The target was a class I cytochrome c from Capnocytophaga canimorsus. Its binding site combined helices and loops, with charged side chains lying beside hydrophobic ones.

Target sequence: MKTVILFVIGILLISGCKNTQKSSNLDNKGIGPIKEVIIAERIDKTLVKQGEAIFKSKCTTCHHTDKDFVGPKMAQITEKRSPEWIMNMILNPEEMLQKDAIAQELLRDYNGVTMSNQHLTQEEARAILEFLRTL

Starting sequence of the 64-residue minibinder: SQFRELDRRYDRRMDRMQRRLRASGLSRREQRRRFEEFSRRELREYFRRLDQLERENPGDPDAQ

Predicted starting complex, target first:
């Protein structure tokens, strides 16, 4: 009977249509002190632990890992934004919100709530980035 | 200690997967994608076990 095969093919086609938001966002390095981030293939679990501690203390007021809240969820953020963009958003939020098109779109999408400067070092921002790689 | 053994277990599993992927014949892009996916699962388990060890051994200086 041919009907079961057609149903399965239909489901697969629907699953293939998810990649509409990806292209220009990964090319954008943002604006700030970070020009290039070197990412090792192996995730550094010590740096992850440091980054998680900072995230819990500084970021969870506005961010959940798995769902939208005051700000966007953090799950899979490293698939959507460049490492440099992420670090510049952490380190240089005011200029990012004033000048970066992606940050401005996010500001609109999350009710105009700005991301405040947390006064983190580049080393602390790098630790948060490593934690975000695990999401 | 149990904390150091947890670290060694993690390192061995990461080494084993990297060797498997390098031998797989997959493209470098696909190797990185699969390793990243594997790494996310392994780190969730690593931190789950670490949290359990910390609850069972409060104040242990070997906790990371």

The binder's first helix faced target Arg42 and Lys45. Its second helix also touched these residues, covered target Ile43 and Val48, and formed salt bridges with target Lys49 and Glu79. All structures and effects on binding were computed, and none was tested experimentally.

## Design 1: D7E+E54K

Under D7E+E54K, interaction with the target was predicted to be strongly disfavoured. Binder Asp7 had only grazed target Lys45, whereas Glu54, on the second helix, had formed a salt bridge with target Lys49. The variant had no reliable bound arrangement. Replacing that attraction with two facing lysines was a plausible cause, although the swaps were not tested apart.

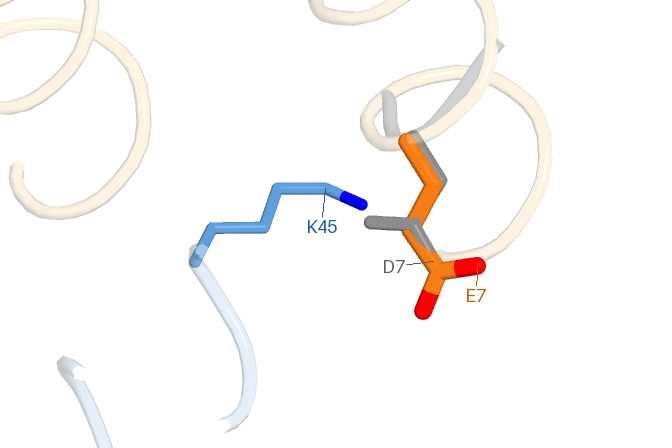
D7E is overlaid on the earlier pose near target Lys45, with the old side chain gray, the new one orange and the target residue blue. The close-ups each come from a single predicted structure, whose polar contacts are dashed; a bond that most other predictions lack is treated as absent in the text.

## Design 2: Q31R+D51L

Carrying Q31R+D51L, the binder was expected to bind worse than the starting design. Neither of these second-helix positions held a lasting contact with the target before or after, so the contacts did not explain the loss.

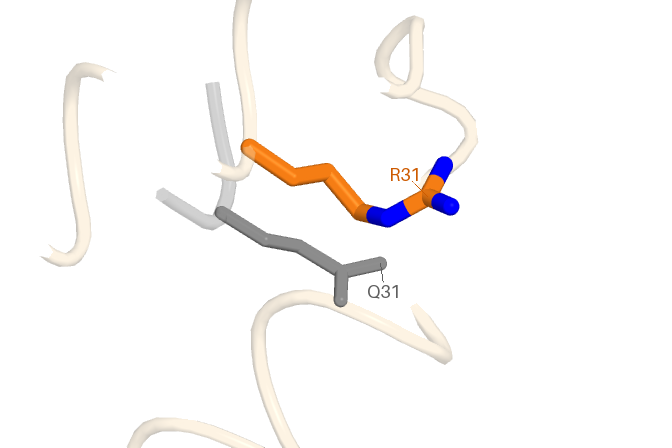
Q31R is shown with no target residue close enough to draw.

## Design 3: R32P+F47T

In predicted binding, the R32P+F47T variant was severely impaired. Binder Phe47 had rested against target Val48 and Lys49, while Arg32 had brushed target Glu41. The variant could not be placed with confidence. Threonine offers much less hydrophobic surface than phenylalanine, and proline may have distorted the second helix.

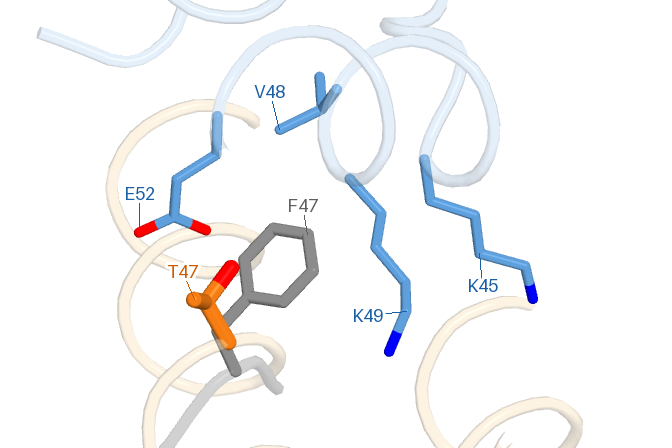
F47T is shown beside target Lys45, Val48, Lys49 and Glu52.

## Design 4: F3I+E36L

With F3I+E36L, the modelled interaction was favoured, and this became the best design so far. On the second helix, Glu36 had scarcely reached target Arg133, but Leu36 settled against target Ile43. Binder position 3 made no steady contact in either form. The new hydrophobic pairing may have helped, although neither swap was isolated.

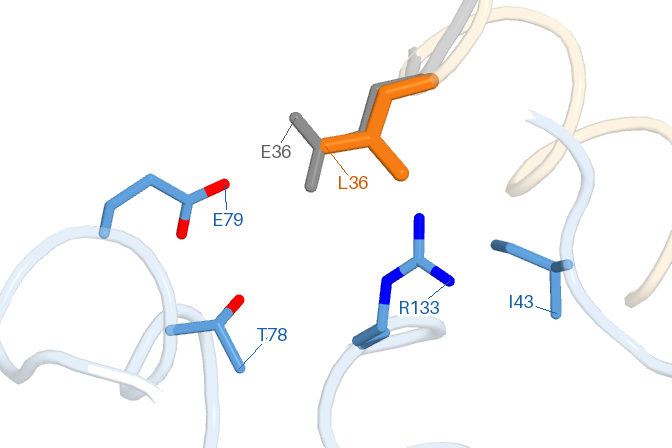
E36L is shown among target Ile43, Thr78, Glu79 and Arg133.

## Design 5: Y10Q+D15Q

Bearing Y10Q+D15Q, the binder was predicted to bind worse than design 4. On the first helix, Tyr10's packing against target Lys45 gave way to a hydrogen bond, and neutral Gln15 lost Asp15's salt bridge to target Arg42. Binder Arg28 also lost its bridge to target Glu41. New contacts from binder Gln18 apparently failed to compensate.

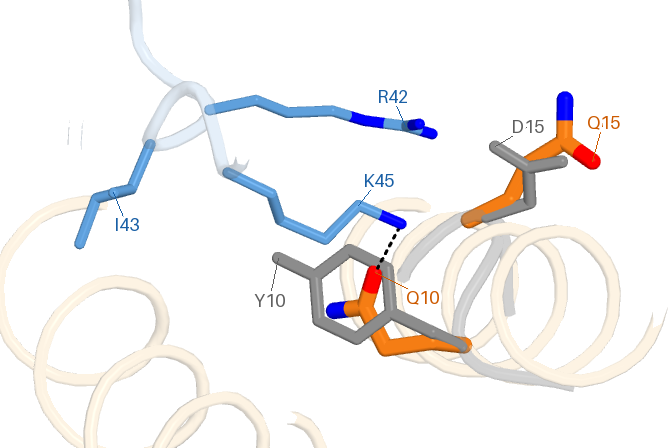
Y10Q and D15Q are shown with target Arg42, Ile43 and Lys45.

## Design 6: Y10E+F47I

Computed binding of the Y10E+F47I variant was impaired. Binder Glu10 still lay against target Lys45, and Ile47 kept target Val48 while also reaching Phe131 and Thr134. Hydrogen bonds appeared elsewhere, but binder Leu36 left target Ile43. The added contacts may have been poor substitutes for two broad aromatic rings.

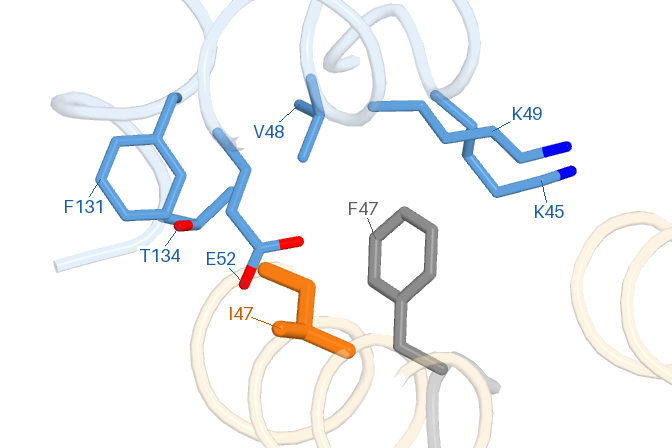
F47I is shown with nearby target residues, including Val48, Phe131 and Thr134.

## Design 7: F35E+F47T

Under F35E+F47T, the predicted interaction was heavily disfavoured. Binder Phe35 had lain across target Glu41 and Arg42, and Phe47 against target Val48. With both rings replaced by polar groups, no convincing complex emerged, suggesting that the second helix relied on nonpolar packing.

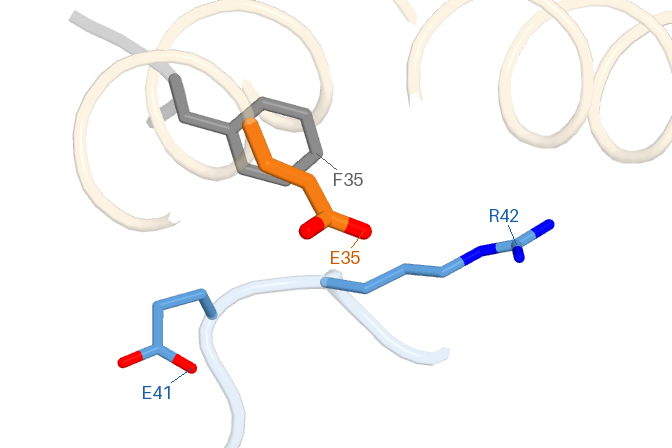
F35E is shown beside target Glu41 and Arg42.

## Design 8: R9D+M14E

Carrying R9D+M14E, the binder was predicted to bind better than design 4, and both swaps were kept. Binder position 9 had no steady target partner before or after. Glu14 only grazed target Arg42, where Met14 had packed, and binder Gln18 now leaned on that arginine. Both swaps made the first helix more negative, which plausibly suited the positive target Arg42 and Lys45.

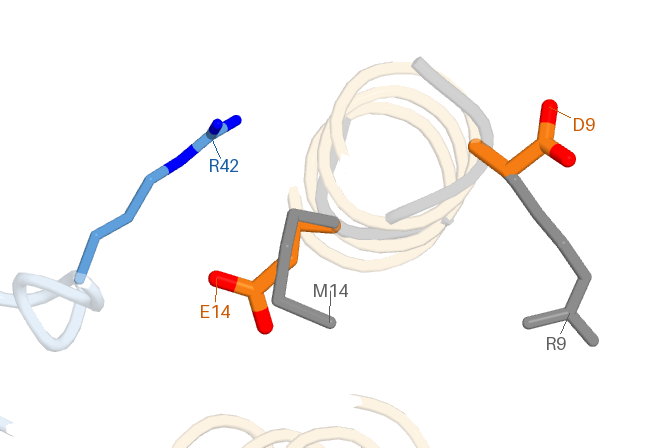
M14E and R9D are shown with target Arg42.

## Design 9: Q18H+E54D

In modelled binding, Q18H+E54D was impaired relative to design 8. Binder His18 kept Gln18's hydrogen bond to target Glu41 but lost its hold on target Arg42. Asp54 retained the charge of Glu54, yet seemed too short to bridge to target Lys49. A new salt bridge between binder Glu14 and target Arg42 did not rescue the design.

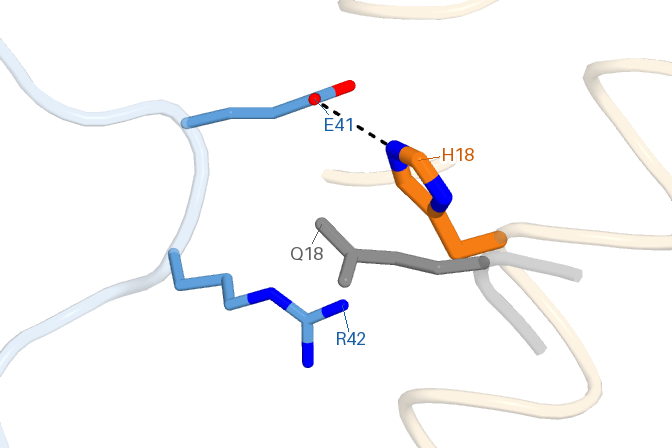
Q18H is shown beside target Glu41 and Arg42.

## Design 10: E14R+F47Y

With E14R+F47Y, interaction was computed to be strongly disfavoured, and no dependable pose was found. Binder Arg14 put a positive charge where Glu14 had bordered target Arg42. Tyr47 added a hydroxyl to a ring that had packed against target Lys45 and Val48. Charge repulsion, an awkwardly buried polar group, or both could have been responsible.

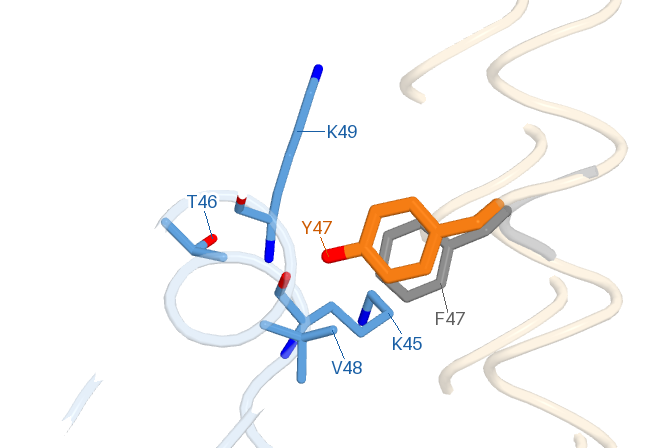
F47Y is overlaid on the earlier pose near target Lys45, Thr46, Val48 and Lys49.

## Design 11: R28H+L43V

Bearing R28H+L43V, the binder was expected to bind much like design 8, which remained the best design so far. Binder His28 lost Arg28's salt bridge to target Glu41. The smaller Val43 kept target Ile43 but exchanged target Lys45 for Thr134. Binder Asp11 and Glu54 lost their salt bridges, while Glu14 gained one to target Arg42 and Ser39 met target Ile43, so the changes apparently balanced.

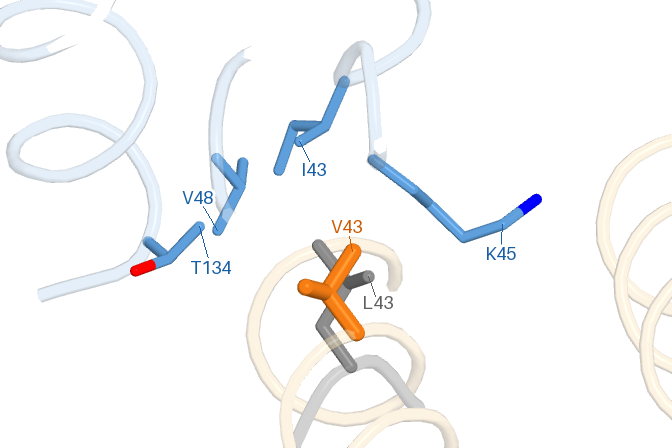
L43V is shown among target Ile43, Lys45, Val48 and Thr134.

## Design 12: E14D+F35L

Predicted binding of the E14D+F35L variant was greatly impaired. Binder Asp14 gained a salt bridge to target Arg42, but Leu35 retained only the Glu41 part of Phe35's target contact, and binder Gln18 also let go of Arg42. An added charge pair seemingly could not replace the packing and hydrogen bonding around that arginine.

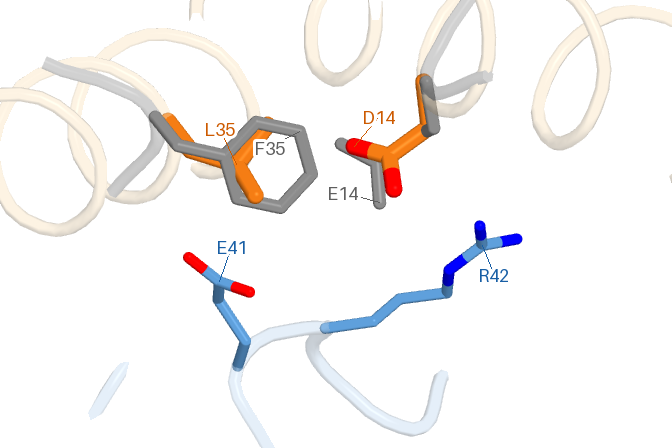
F35L and E14D are shown with target Glu41 and Arg42.

## Design 13: F35M+R40E

Under F35M+R40E, the modelled interaction was sharply disfavoured, leaving the binder's placement uncertain. Binder Arg40 had bridged to target Glu79, hydrogen-bonded to the backbone of target Arg133 and packed against target Thr134 and Leu135. A glutamate there probably repelled Glu79, while Met35 removed the ring that had covered target Glu41 and Arg42.

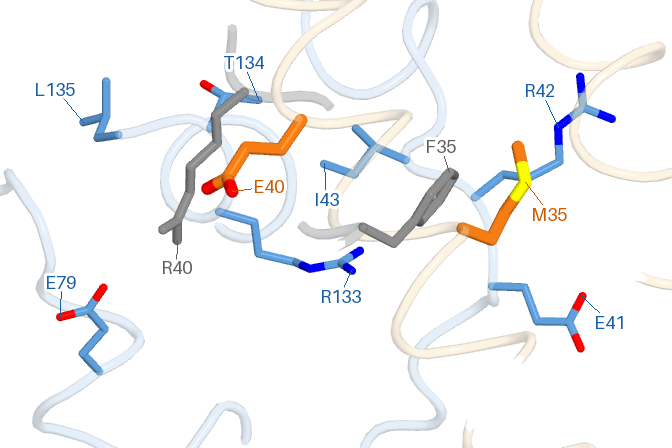
R40E and F35M are shown with target residues including Glu41, Arg42, Glu79 and Arg133.

## Design 14: D11P+Y46A

Carrying D11P+Y46A, the binder was predicted to bind far worse than design 8. Binder Asp11 and Tyr46 had held target Lys45 from different helices, by a salt bridge and by packing respectively. No trustworthy complex remained, perhaps because both contacts were removed or because proline disrupted the first helix.

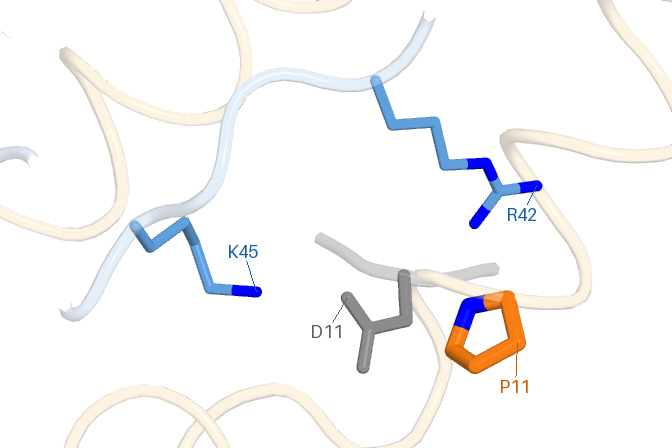
D11P is overlaid on the earlier pose near target Arg42 and Lys45.

## Design 15: E5Q+F38W

In computed binding, the E5Q+F38W variant was improved, and it became the best design so far. Neither position, one on each binder helix, touched the target steadily before or after. Binder Glu14, however, now packed against target Arg42 and formed a salt bridge with it. The benefit may therefore have been indirect, through a change in how the helices sat.

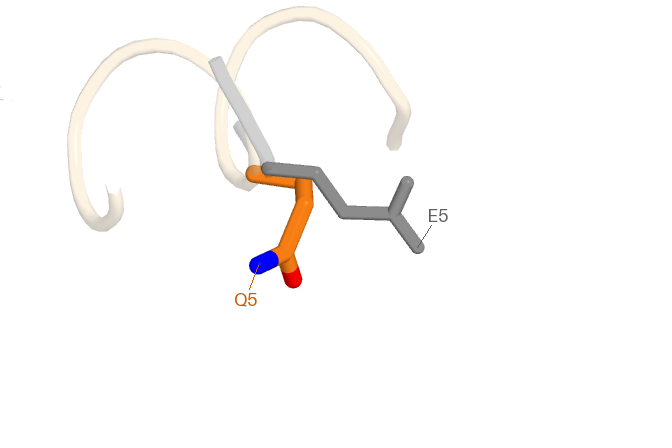
E5Q is shown with no target residue near enough to draw.

## Design 16: R40S+L43M

With R40S+L43M, interaction was predicted to be strongly disfavoured relative to design 15, and no clear binding mode emerged. Serine was presumably too short to replace binder Arg40's contacts with target Glu79 and Arg133 to Leu135. Flexible methionine may also have fitted target Ile43 and Lys45 less well than binder Leu43 had.

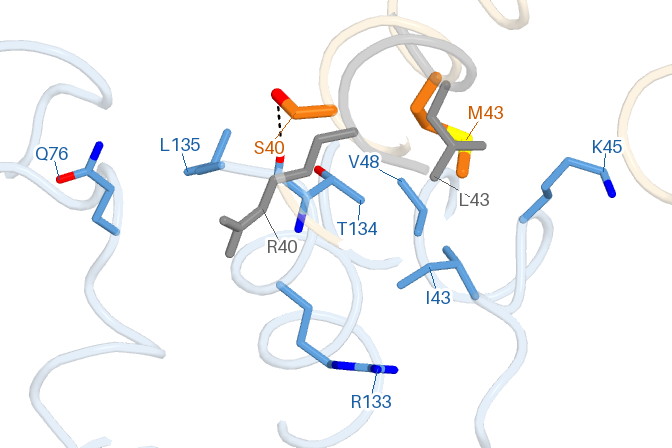
R40S and L43M are shown with target residues including Ile43, Lys45, Arg133, Thr134 and Leu135.

## Design 17: L43Y+Y46T

Bearing L43Y+Y46T, the binder was expected to bind much worse, and it could not be positioned reliably. Binder Leu43 had fitted against target Ile43 and Lys45, with Tyr46 also flanking that lysine. The bulkier Tyr43 may have crowded this patch, while the smaller Thr46 offered less cover.

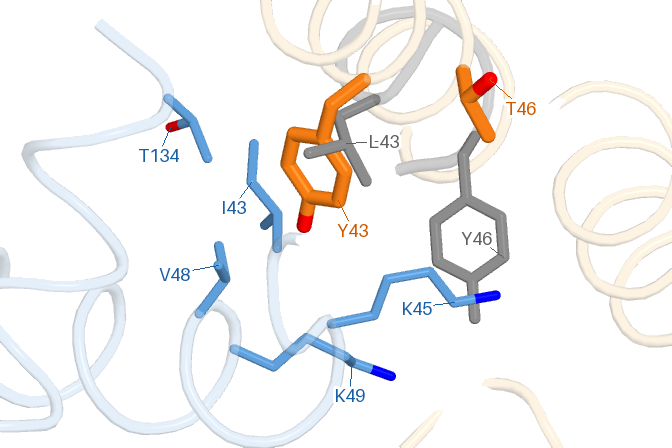
L43Y and Y46T are shown among target Ile43, Lys45, Val48, Lys49 and Thr134.

## Design 18: E54A+Q64D

Modelled binding of the E54A+Q64D variant was impaired. Binder Ala54 could not maintain Glu54's salt bridge to target Lys49. At the binder's tail, Asp64 only skimmed that lysine, as Gln64 had, so an acid there appeared to be no substitute for one on the helix.

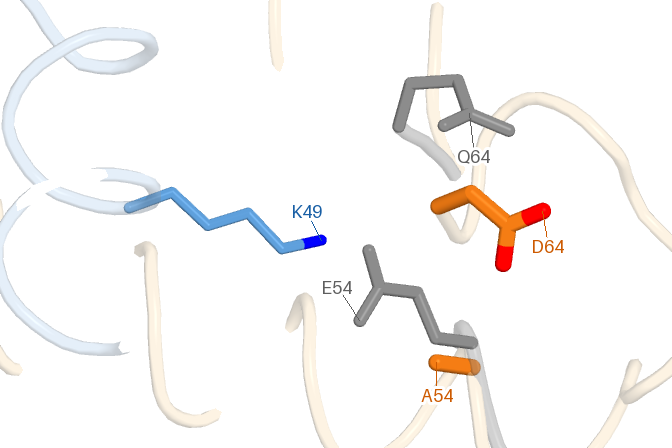
E54A and Q64D are shown with target Lys49.

## Design 19: D11Y+D15Y

Under D11Y+D15Y, the computed interaction was strongly disfavoured. The binder's two aspartates had formed salt bridges with target Lys45 and Arg42. Tyr11 packed against both and hydrogen-bonded to Lys45, but Tyr15 found no lasting partner, and binder Gln18 lost its hydrogen bonds to target Glu41 and Arg42. Negative charge seemed to serve this stretch better than aromatic bulk.

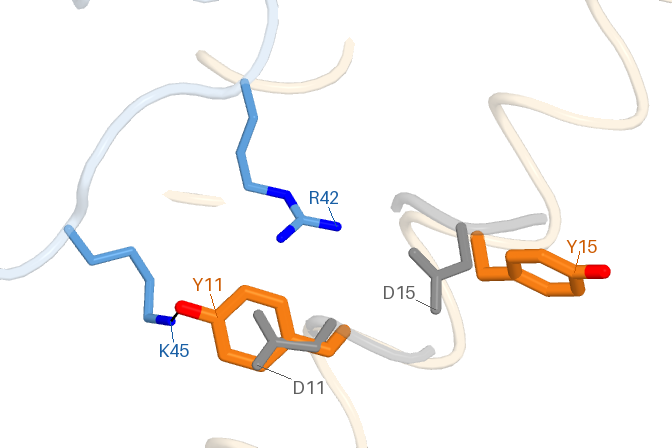
D11Y and D15Y are shown beside target Arg42 and Lys45.

## What the predictions favoured

Design 15 was the best overall, carrying F3I+E5Q+R9D+M14E+E36L+F38W. It had a confidently modelled interface and far better predicted binding than the start.

Final sequence: SQIRQLDRDYDRREDRMQRRLRASGLSRREQRRRFLEWSRRELREYFRRLDQLERENPGDPDAQ

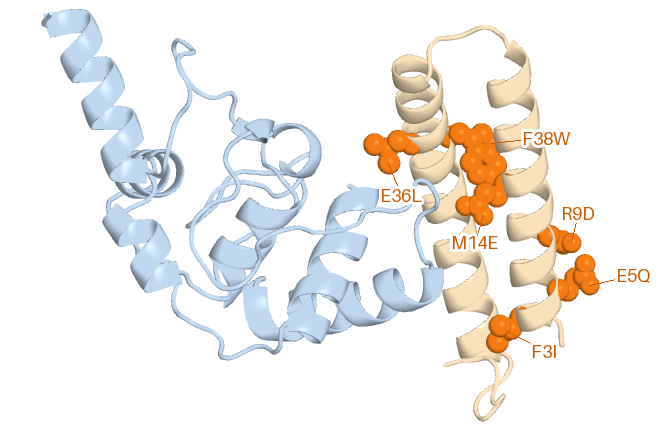
The final complex is shown with the target pale blue, the binder pale orange and side chains that differ from the start as orange spheres.

The predictions favoured an acidic first helix, with binder Asp7 and Asp11 pairing with target Lys45, and Glu14 and Asp15 with target Arg42. Binder Tyr10 added packing against Lys45, and Gln18 hydrogen-bonded to target Glu41 and Arg42.

On the second helix, they favoured a hydrophobic face: Phe35 over target Glu41 and Arg42, leucine or valine at position 43 against target Ile43, Tyr46 beside target Lys45, and Phe47 on target Val48. Long charged side chains completed the interface, with binder Arg40 reaching target Glu79 and Glu54 reaching target Lys49.

Because the swaps came in pairs, these individual preferences remained inferences. The predictions argued against removing or reversing these charges, exchanging the interface rings for smaller or more polar side chains, and placing proline in either helix.